Fitting a Small Helical Binder to an IrrE-like Domain

The surface that the binder covers is built mainly from helices, with strand and loop residues around them. It combines a broad hydrophobic patch, rich in tryptophan and leucine, with a rim of histidines, arginines and acidic residues. The target is an IrrE N-terminal-like domain-containing protein from an unclassified member of the Armatimonadota. The binder is a chain of 66 residues. Every structure and every binding effect described here was computed, not measured, however plausible it may look.

Target sequence: MVQAPARGRVIWKGARAERALRQVRDRPELPLTTFDPSEVLEQMRIERVPEVTAPVPCFIGDISPLACILYDDEGSGTVLIHSLLNDPQTPLAVMKLIATHELLHLVARPEIIEGKSVSHPPAFRELERERCPEKLEAWTWIWDELGWYLSIDSDNERTYVRRGWREIPRRVQA

Starting binder: MKKLSPEELTKIALIAFQMSEGHVEEIPEYAEELLEFEGGSLDYVDEVVELVKKIKKSGKFKPLLD

Folding the sequences together gives this model.
């Protein structure tokens, strides 16, 4: 087993942010998607990111971004997916994008550039371009169908997914 | 090729921002790909690029995948 991972980062600093992420891991939502996120993540590991030599767990809950990885001390991690994506309408392409993206953090680690942590340095972005053909399809769907839920213009808003998103109805099927 | 409203161009720019993660050198290629995907005229490329730069400069939008 390759134990190469750099120290990762928690997307939220401090004890409060770490506790929120652990709560998702400890009490995850049941998948409501038409696919099993854990199965897709394992498929992407084998097919696209074989440098990651062991299965990576995947959980669904209220996090800040649409997805992130929580690193462990053994060189792997846990993928977390935002509850917003836990819906039967979420296409497989979106899950493939997320799975590939988050797994690549275990191969191309964050770097410190000019005193700032950069989670997607050039090496990461090159691998993602090479290994993830779904970027266009997935991002187009996300903004076409979920754009209203995403924080665009909010004073002092610090979340990636709009607060109160659960109160906004999904589109009626045409 | 269809004409795109300001709202549609803004959406394309938000998608391009996410795909490029605000890296200026990557923006024109993603703008072109997105306009082709949407069936829009490639005459819009420069407008989309400038909108992405405004989105980045605002500091209010972050990459949604961490």
């Amino acid at each position: 087993m390759v134990q190469a991972p750099a120290r990762g980062r928690v997307i939220w600093k401090g004890a409060r942010a770490e506790r929120a992420l652990r709560q998702v891991r400890d009490r995850p939502e049941l998948p409501l998607t038409t696919f099993d996120p854990s199965e897709v993540l394992e498929q992407m590991r084998i097919e696209r990111v074989p440098e990651v030599t062991a299965p990576v767990p995947c959980f669904i809950g209220d996090i800040s971004p649409l997805a992130c990885i929580l690193y462990d001390d053994e060189g792997s991690g846990t993928v977390l997916i935002h509850s917003l994506l836990n819906d039967p309408q979420t296409p497989l392409a979106v899950m493939k994008l997320i799975a590939t993206h988050e797994l690549l953090h275990l191969v191309a680690r964050p770097e410190i550039i000019e005193g700032k942590s950069v989670s997607h340095p050039p090496a990461f972005r090159e691998l993602e371009r090479e290994r993830c053909p779904e970027k266009l399809e997935a991002w187009t769907w996300i903004w076409d169908e979920l754009g209203w839920y995403l924080s665009i213009d909010s004073d002092n808003e610090r979340t990636y997914v709009r607060r109160g998103w659960r109160e906004i109805p999904r589109r009626v099927q045409a | 090729m269809k004409k795109l409203s300001p709202e549609e161009l803004t959406k394309i720019a938000l998608i391009a921002f996410q795909m490029s993660e605000g890296h200026v050198e990557e923006i024109p290629e993603y703008a072109e790909e997105l306009l082709e995907f949407e069936g829009g005229s490639l005459d819009y490329v420069d407008e989309v690029v400038e909108l992405v730069k405004k989105i980045k400069k605002s500091g209010k939008f972050k990459p949604l995948l961490d």

At the center of the site stand target Trp139 and Trp143, with Leu136 nearby. The binder's first helix laid Leu14, Ile15, Gln18 and Met19 against this patch, and its second helix set Leu34 and Phe37 on Leu136. The loop between the helices, with Glu21 and His23, faced target His120 and Arg125. In the C-terminal loop, Leu64 and Leu65 packed among hydrophobic residues, while the backbone of Asp66 hydrogen-bonded to target Ala67, His101 and His105.

The first round made one mutation, H23F. Binder His23 hydrogen-bonded to target Arg125 and packed against it. Computed binding stayed about level, and the starting design remained the incumbent. Phe23 still covered Arg125 but had no hydrogen bond to it; packing by the larger aromatic ring may have made up for the lost polar link.

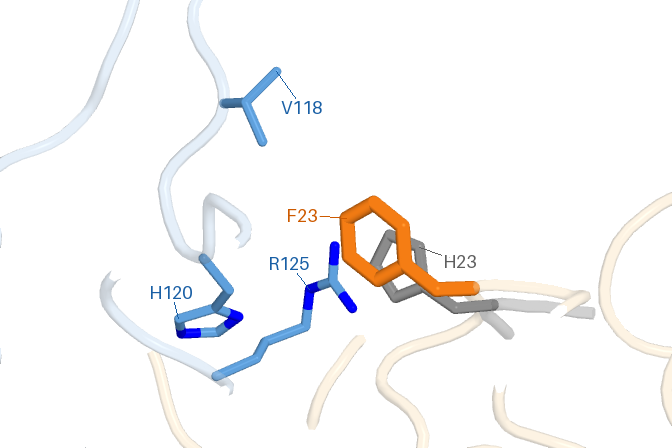
H23F, with the old side chain in gray, the new one in orange and target residues Val118, His120 and Arg125 in blue. Only one of the repeated predictions is pictured each time, with dashes for its possible hydrogen bonds; the text counts only contacts that most of the models share.

The next round tested E21N in the same loop. Glu21 packed on and hydrogen-bonded to target His120, but its negative charge sat close to target Glu128. The mutant ranked far better and became the incumbent. Asn21 still packed on His120 and now hydrogen-bonded to Glu128, probably helped by the removal of a like charge. Nearby, binder His23 gained a hydrogen bond to the backbone of His120, and Glu25 formed a salt bridge with Arg125.

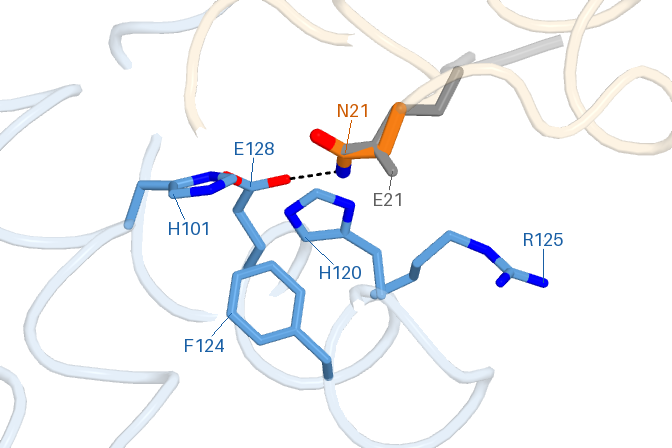
E21N beside target residues His101, His120, Phe124, Arg125 and Glu128.

Three mutations were then combined: I15Y, H23N and F37Y. Ile15 packed on target Trp139 and Trp143, His23 hydrogen-bonded to Arg125 and the His120 backbone, and Phe37 packed on Leu136 and Thr140. Predicted affinity fell sharply, so the incumbent stayed. Tyr15 reached Thr140 and hydrogen-bonded to Asp144, but Asn23 kept only its packing on Arg125, and Tyr37 lost Leu136. Those losses may have outweighed the gains, though the three effects cannot be separated.

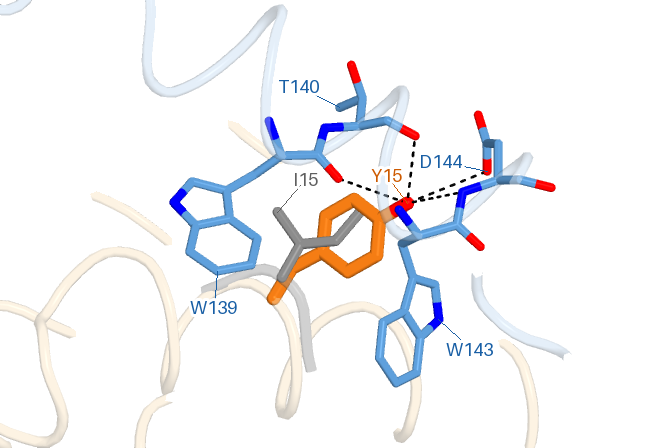
I15Y beside target residues Trp139, Thr140, Trp143 and Asp144.

K62R and P63N came together in the C-terminal loop. Lys62 packed on target Arg158 and Tyr160, with its charge close to that of Arg158, while Pro63 packed on His120. The modelled interaction grew stronger, and the double mutant became the incumbent. Arg62 now hydrogen-bonded to Tyr160, though it still sat near Arg158, and Asn63 added a hydrogen bond to His120 without losing its packing. These polar links are a plausible cause, with the credit shared between them.

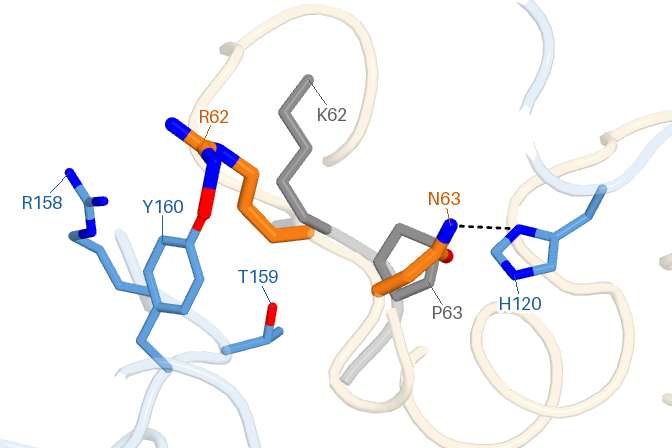
K62R and P63N beside target residues His120, Arg158, Thr159 and Tyr160.

The following round paired M19G with E26N. Met19 packed on target Lys135, Leu136 and Trp139, and its backbone hydrogen-bonded to Lys135; Glu26 formed salt bridges with Arg125 and Arg129. Computed binding went down by a large margin, leaving the incumbent in place. Gly19 kept only the backbone bond, and Asn26 made no lasting contact. Glycine has no side chain to pack and asparagine no charge to pair, but the pair does not show which loss mattered more.

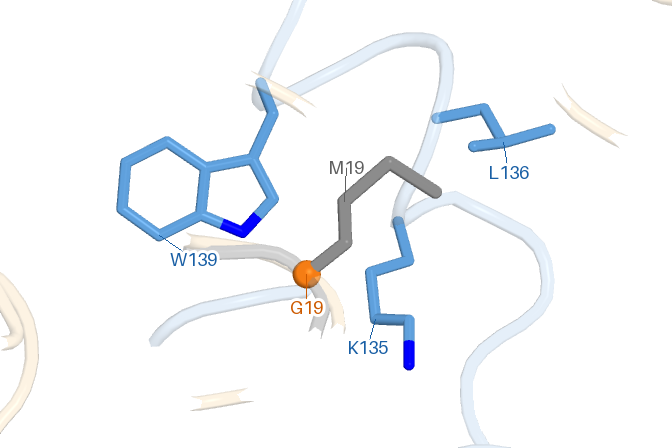
M19G beside target residues Lys135, Leu136 and Trp139.

H23P and L64F were tried next. His23 held its hydrogen bonds to Arg125 and the His120 backbone, while Leu64 packed among target Leu66, Trp139, Trp143, Leu150 and Tyr160. The pair ranked worse, and the incumbent was kept. Pro23 only packed on Arg125, and the neighboring Glu25 lost its salt bridge. Phe64 kept most of its packing but exchanged Tyr160 for Thr159 and lost a backbone bond to Ala67. The missing polar contacts fit the decline, since proline's side chain cannot hydrogen-bond.

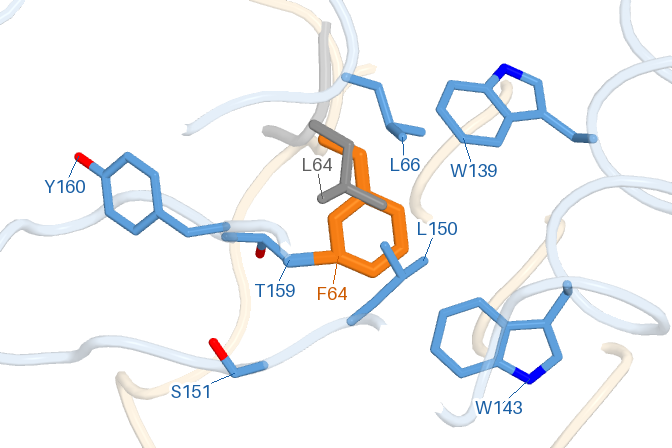
L64F beside target residues Leu66, Trp139, Trp143, Leu150, Ser151, Thr159 and Tyr160.

E26L and L34E both changed the second helix. Glu26 paired with target Arg125 and Arg129, and Leu34 packed on Leu136. Predicted affinity dropped steeply, and the incumbent stood. The model no longer gave a placement that could be trusted, so there are no new contacts to read. One likely factor is that leucine cannot form salt bridges with arginines, while glutamate sets a charge against a hydrophobic leucine.

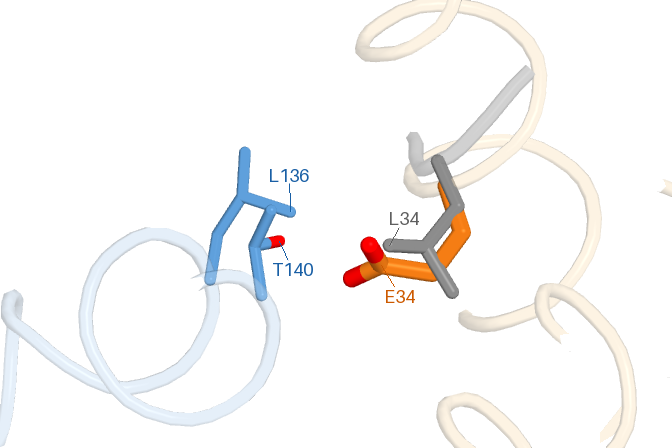
L34E, laid onto the earlier design's pose, beside target residues Leu136 and Thr140.

Position 34 was then changed alone, by L34V. Leu34 touched target Leu136. The ranking hardly moved, and the incumbent was retained. Val34 still packed on Leu136, which suggests that a somewhat smaller hydrophobic side chain serves here too.

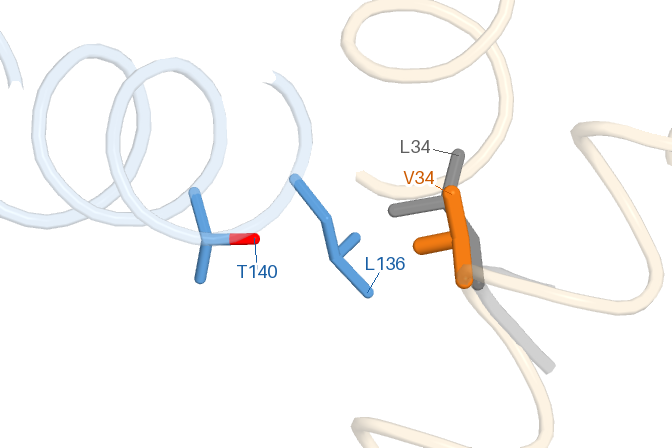
L34V beside target residues Leu136 and Thr140.

Q18F and D66L altered opposite ends of the chain. Gln18 packed on target Trp139; Asp66, the final residue, packed on Pro65 and Cys68 while its backbone bonded to Ala67, His101 and His105. The modelled interaction became far weaker, so the incumbent held. The binder took up a different pose, in which Phe18 packed on Trp139, Trp143 and Leu150, but Leu66 touched only Leu150. The loss of the backbone bonds at the chain's end probably contributed.

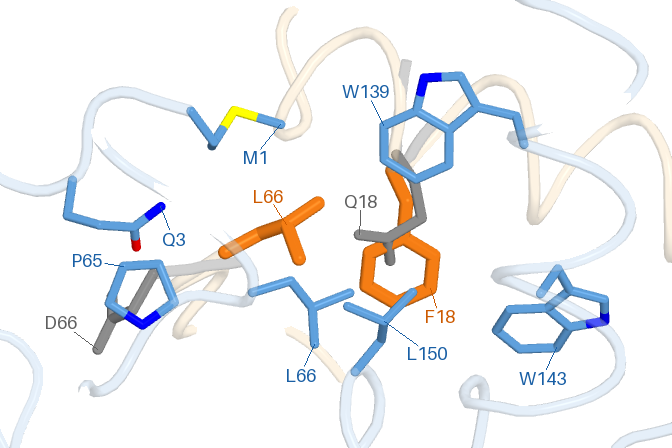
Q18F and D66L, with the old binder laid onto the new pose, beside target residues Met1, Gln3, Pro65, Leu66, Trp139, Trp143 and Leu150.

Another round joined S20A, F37H and E38Y. Ser20 only grazed target Arg125, Phe37 packed on Leu136 and Thr140, and Glu38 had no steady partner. Computed binding went up, and the triple mutant became the incumbent. Ala20 changed little, and His37 kept both of Phe37's contacts. Tyr38 packed on Thr140 and Asp144 and hydrogen-bonded to Asp144. Those are the clearest new contacts, and an uncharged polar side chain suits an acidic neighbor, but no variant isolated the mutation.

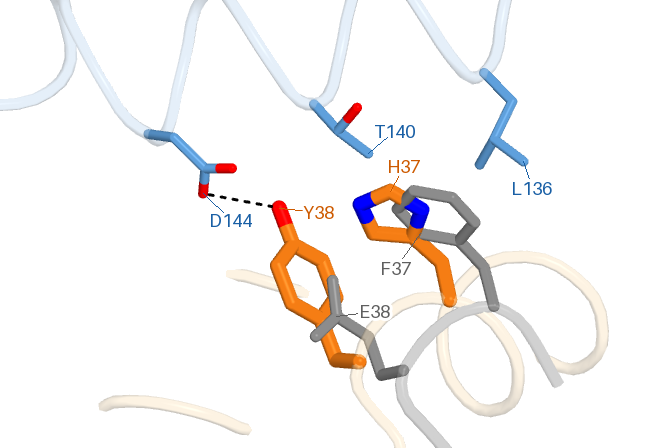
F37H and E38Y beside target residues Leu136, Thr140 and Asp144.

E25Q was tested alone. Glu25 formed a salt bridge with target Arg125. Predicted affinity was essentially unchanged, and the incumbent remained. Gln25 merely brushed Arg125, while binder Glu29 gained a salt bridge with Arg129, which may have offset the loss.

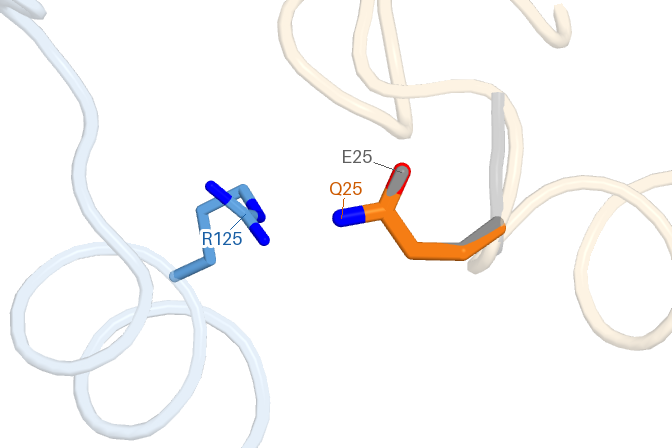
E25Q beside target residue Arg125.

K11Y, L14R and D66S followed as a group. Lys11 packed on target Trp143 and paired with Asp144, Leu14 packed on Trp143 and Ile152, and Asp66 held its backbone bonds. The group ranked far worse, and the incumbent was unchanged. No dependable placement emerged. Arg14 would bring a charge to a hydrophobic contact, a probable handicap, but the mutations cannot be told apart.

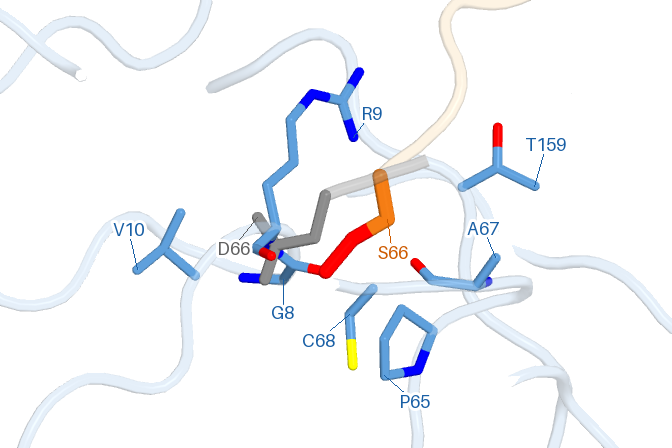
D66S beside target residues Gly8, Arg9, Val10, Pro65, Ala67, Cys68 and Thr159.

I15F returned to the first helix as a single mutation. Ile15 packed on target Trp139, Thr140 and Trp143. Computed binding fell heavily, so the incumbent was not replaced. Phe15 kept only Trp143, which suggests that its bulkier ring fits this spot poorly.

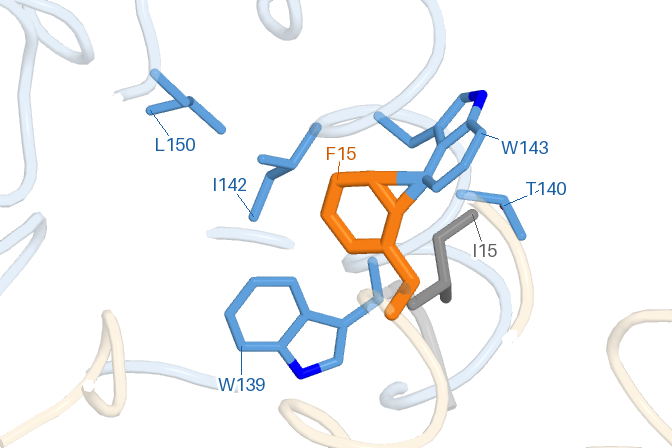
I15F beside target residues Trp139, Thr140, Ile142, Trp143 and Leu150.

K11Y then appeared again, this time with H23Y. Lys11 had its salt bridge to target Asp144, and His23 its hydrogen bonds to Arg125 and the His120 backbone. The modelled interaction weakened greatly, and the incumbent stayed. Once more the binder could not be placed reliably. Tyrosine lacks the positive charge that paired with Asp144, a likely part of the trouble.

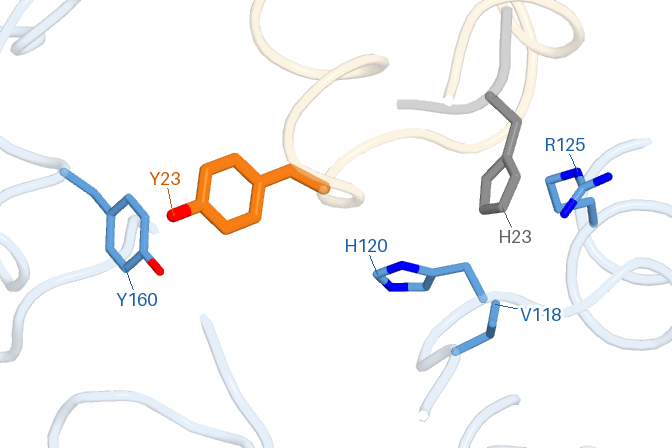
H23Y, laid onto the earlier design's pose, beside target residues Val118, His120, Arg125 and Tyr160.

F61L, L64K and L65S changed the C-terminal loop. Phe61 packed on target Ile152, Leu64 sat among the tryptophans and leucines, and Leu65 packed on Leu97, Ile98, His101 and Trp139. This version ranked worse, leaving the incumbent as it was. The binder shifted: Leu61 made a backbone bond to Ile152, Lys64 only skimmed Trp148, and Ser65 packed on Trp148. Polar side chains probably suit this hydrophobic pocket badly.

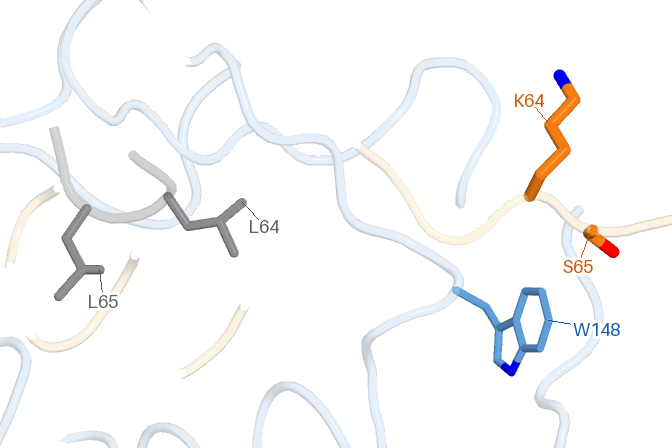
L64K and L65S, with the old binder laid onto the new pose, beside target residue Trp148.

A further round combined M19L, H23P and N63S. Met19 packed on target Lys135, Leu136 and Trp139, His23 bonded to Arg125 and the His120 backbone, and Asn63 bonded to His120. Predicted affinity fell far below that of the incumbent, which was kept. Leu19 preserved all of Met19's contacts, but Pro23 only packed on Arg125, and Ser63 scarcely met His120. Asn21 and Glu25 also lost their polar links to Glu128 and Arg125. The damage therefore seems likelier to lie in the lost polar contacts than at position 19.

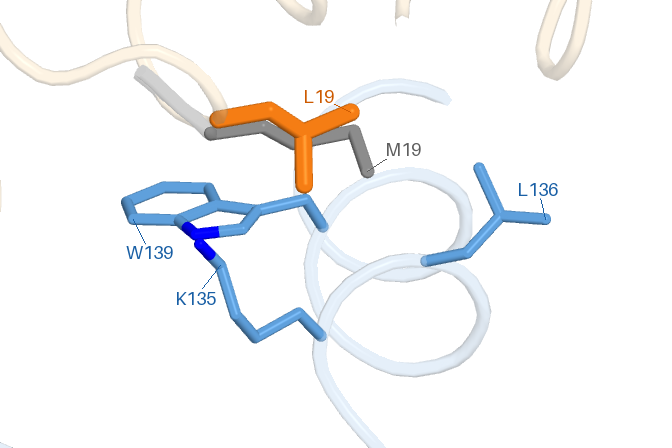
M19L beside target residues Lys135, Leu136 and Trp139.

The best design was thus the incumbent carrying E21N, K62R, P63N, S20A, F37H and E38Y. Its predicted affinity ranked far above that of the starting binder.

Final binder: MKKLSPEELTKIALIAFQMANGHVEEIPEYAEELLEHYGGSLDYVDEVVELVKKIKKSGKFRNLLD

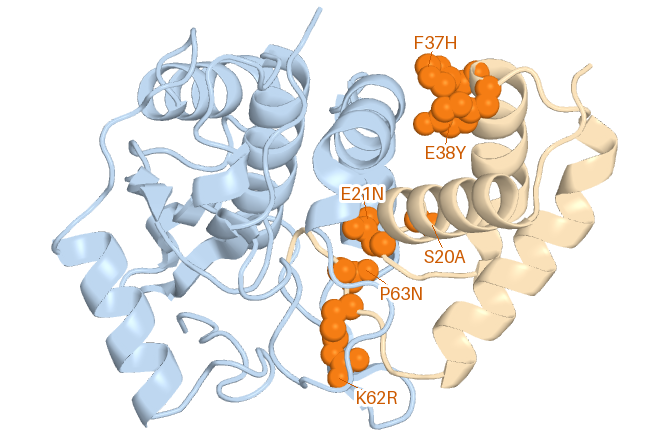
The whole final complex, with the target in pale blue, the binder in pale orange and the side chains that differ from the start as orange spheres.

For this target, the predictions favor a hydrophobic core ringed by matched polar contacts. Against Trp139 and Trp143, position 15 wants isoleucine: phenylalanine alone was costly, and tyrosine appeared only in a losing combination. Leucines at 14, 64 and 65 fill the rest of the patch, and charged or polar replacements there fared badly, though always in company. Position 34 accepts leucine or valine.

Around the rim, position 21 wants a neutral, polar asparagine rather than an acid beside Glu128, the clearest single lesson. Lys11 can pair with Asp144, and Glu26 with Arg125 and Arg129; losing either charge coincided with large predicted losses, but never in isolation. Glutamine can stand in for Glu25. His23 links Arg125 and His120, and no substitute improved on it, although phenylalanine matched it in the starting design. Arg62, Asn63 and Tyr38 add polar contacts and arrived in winning combinations, so their separate worth is unknown. At the chain's end, Asp66 is best left alone, because its backbone bonds to Ala67, His101 and His105 and both replacements sat in failing groups. What to avoid, then, is bulk at 15, charge in the hydrophobic patch, and acid near Glu128.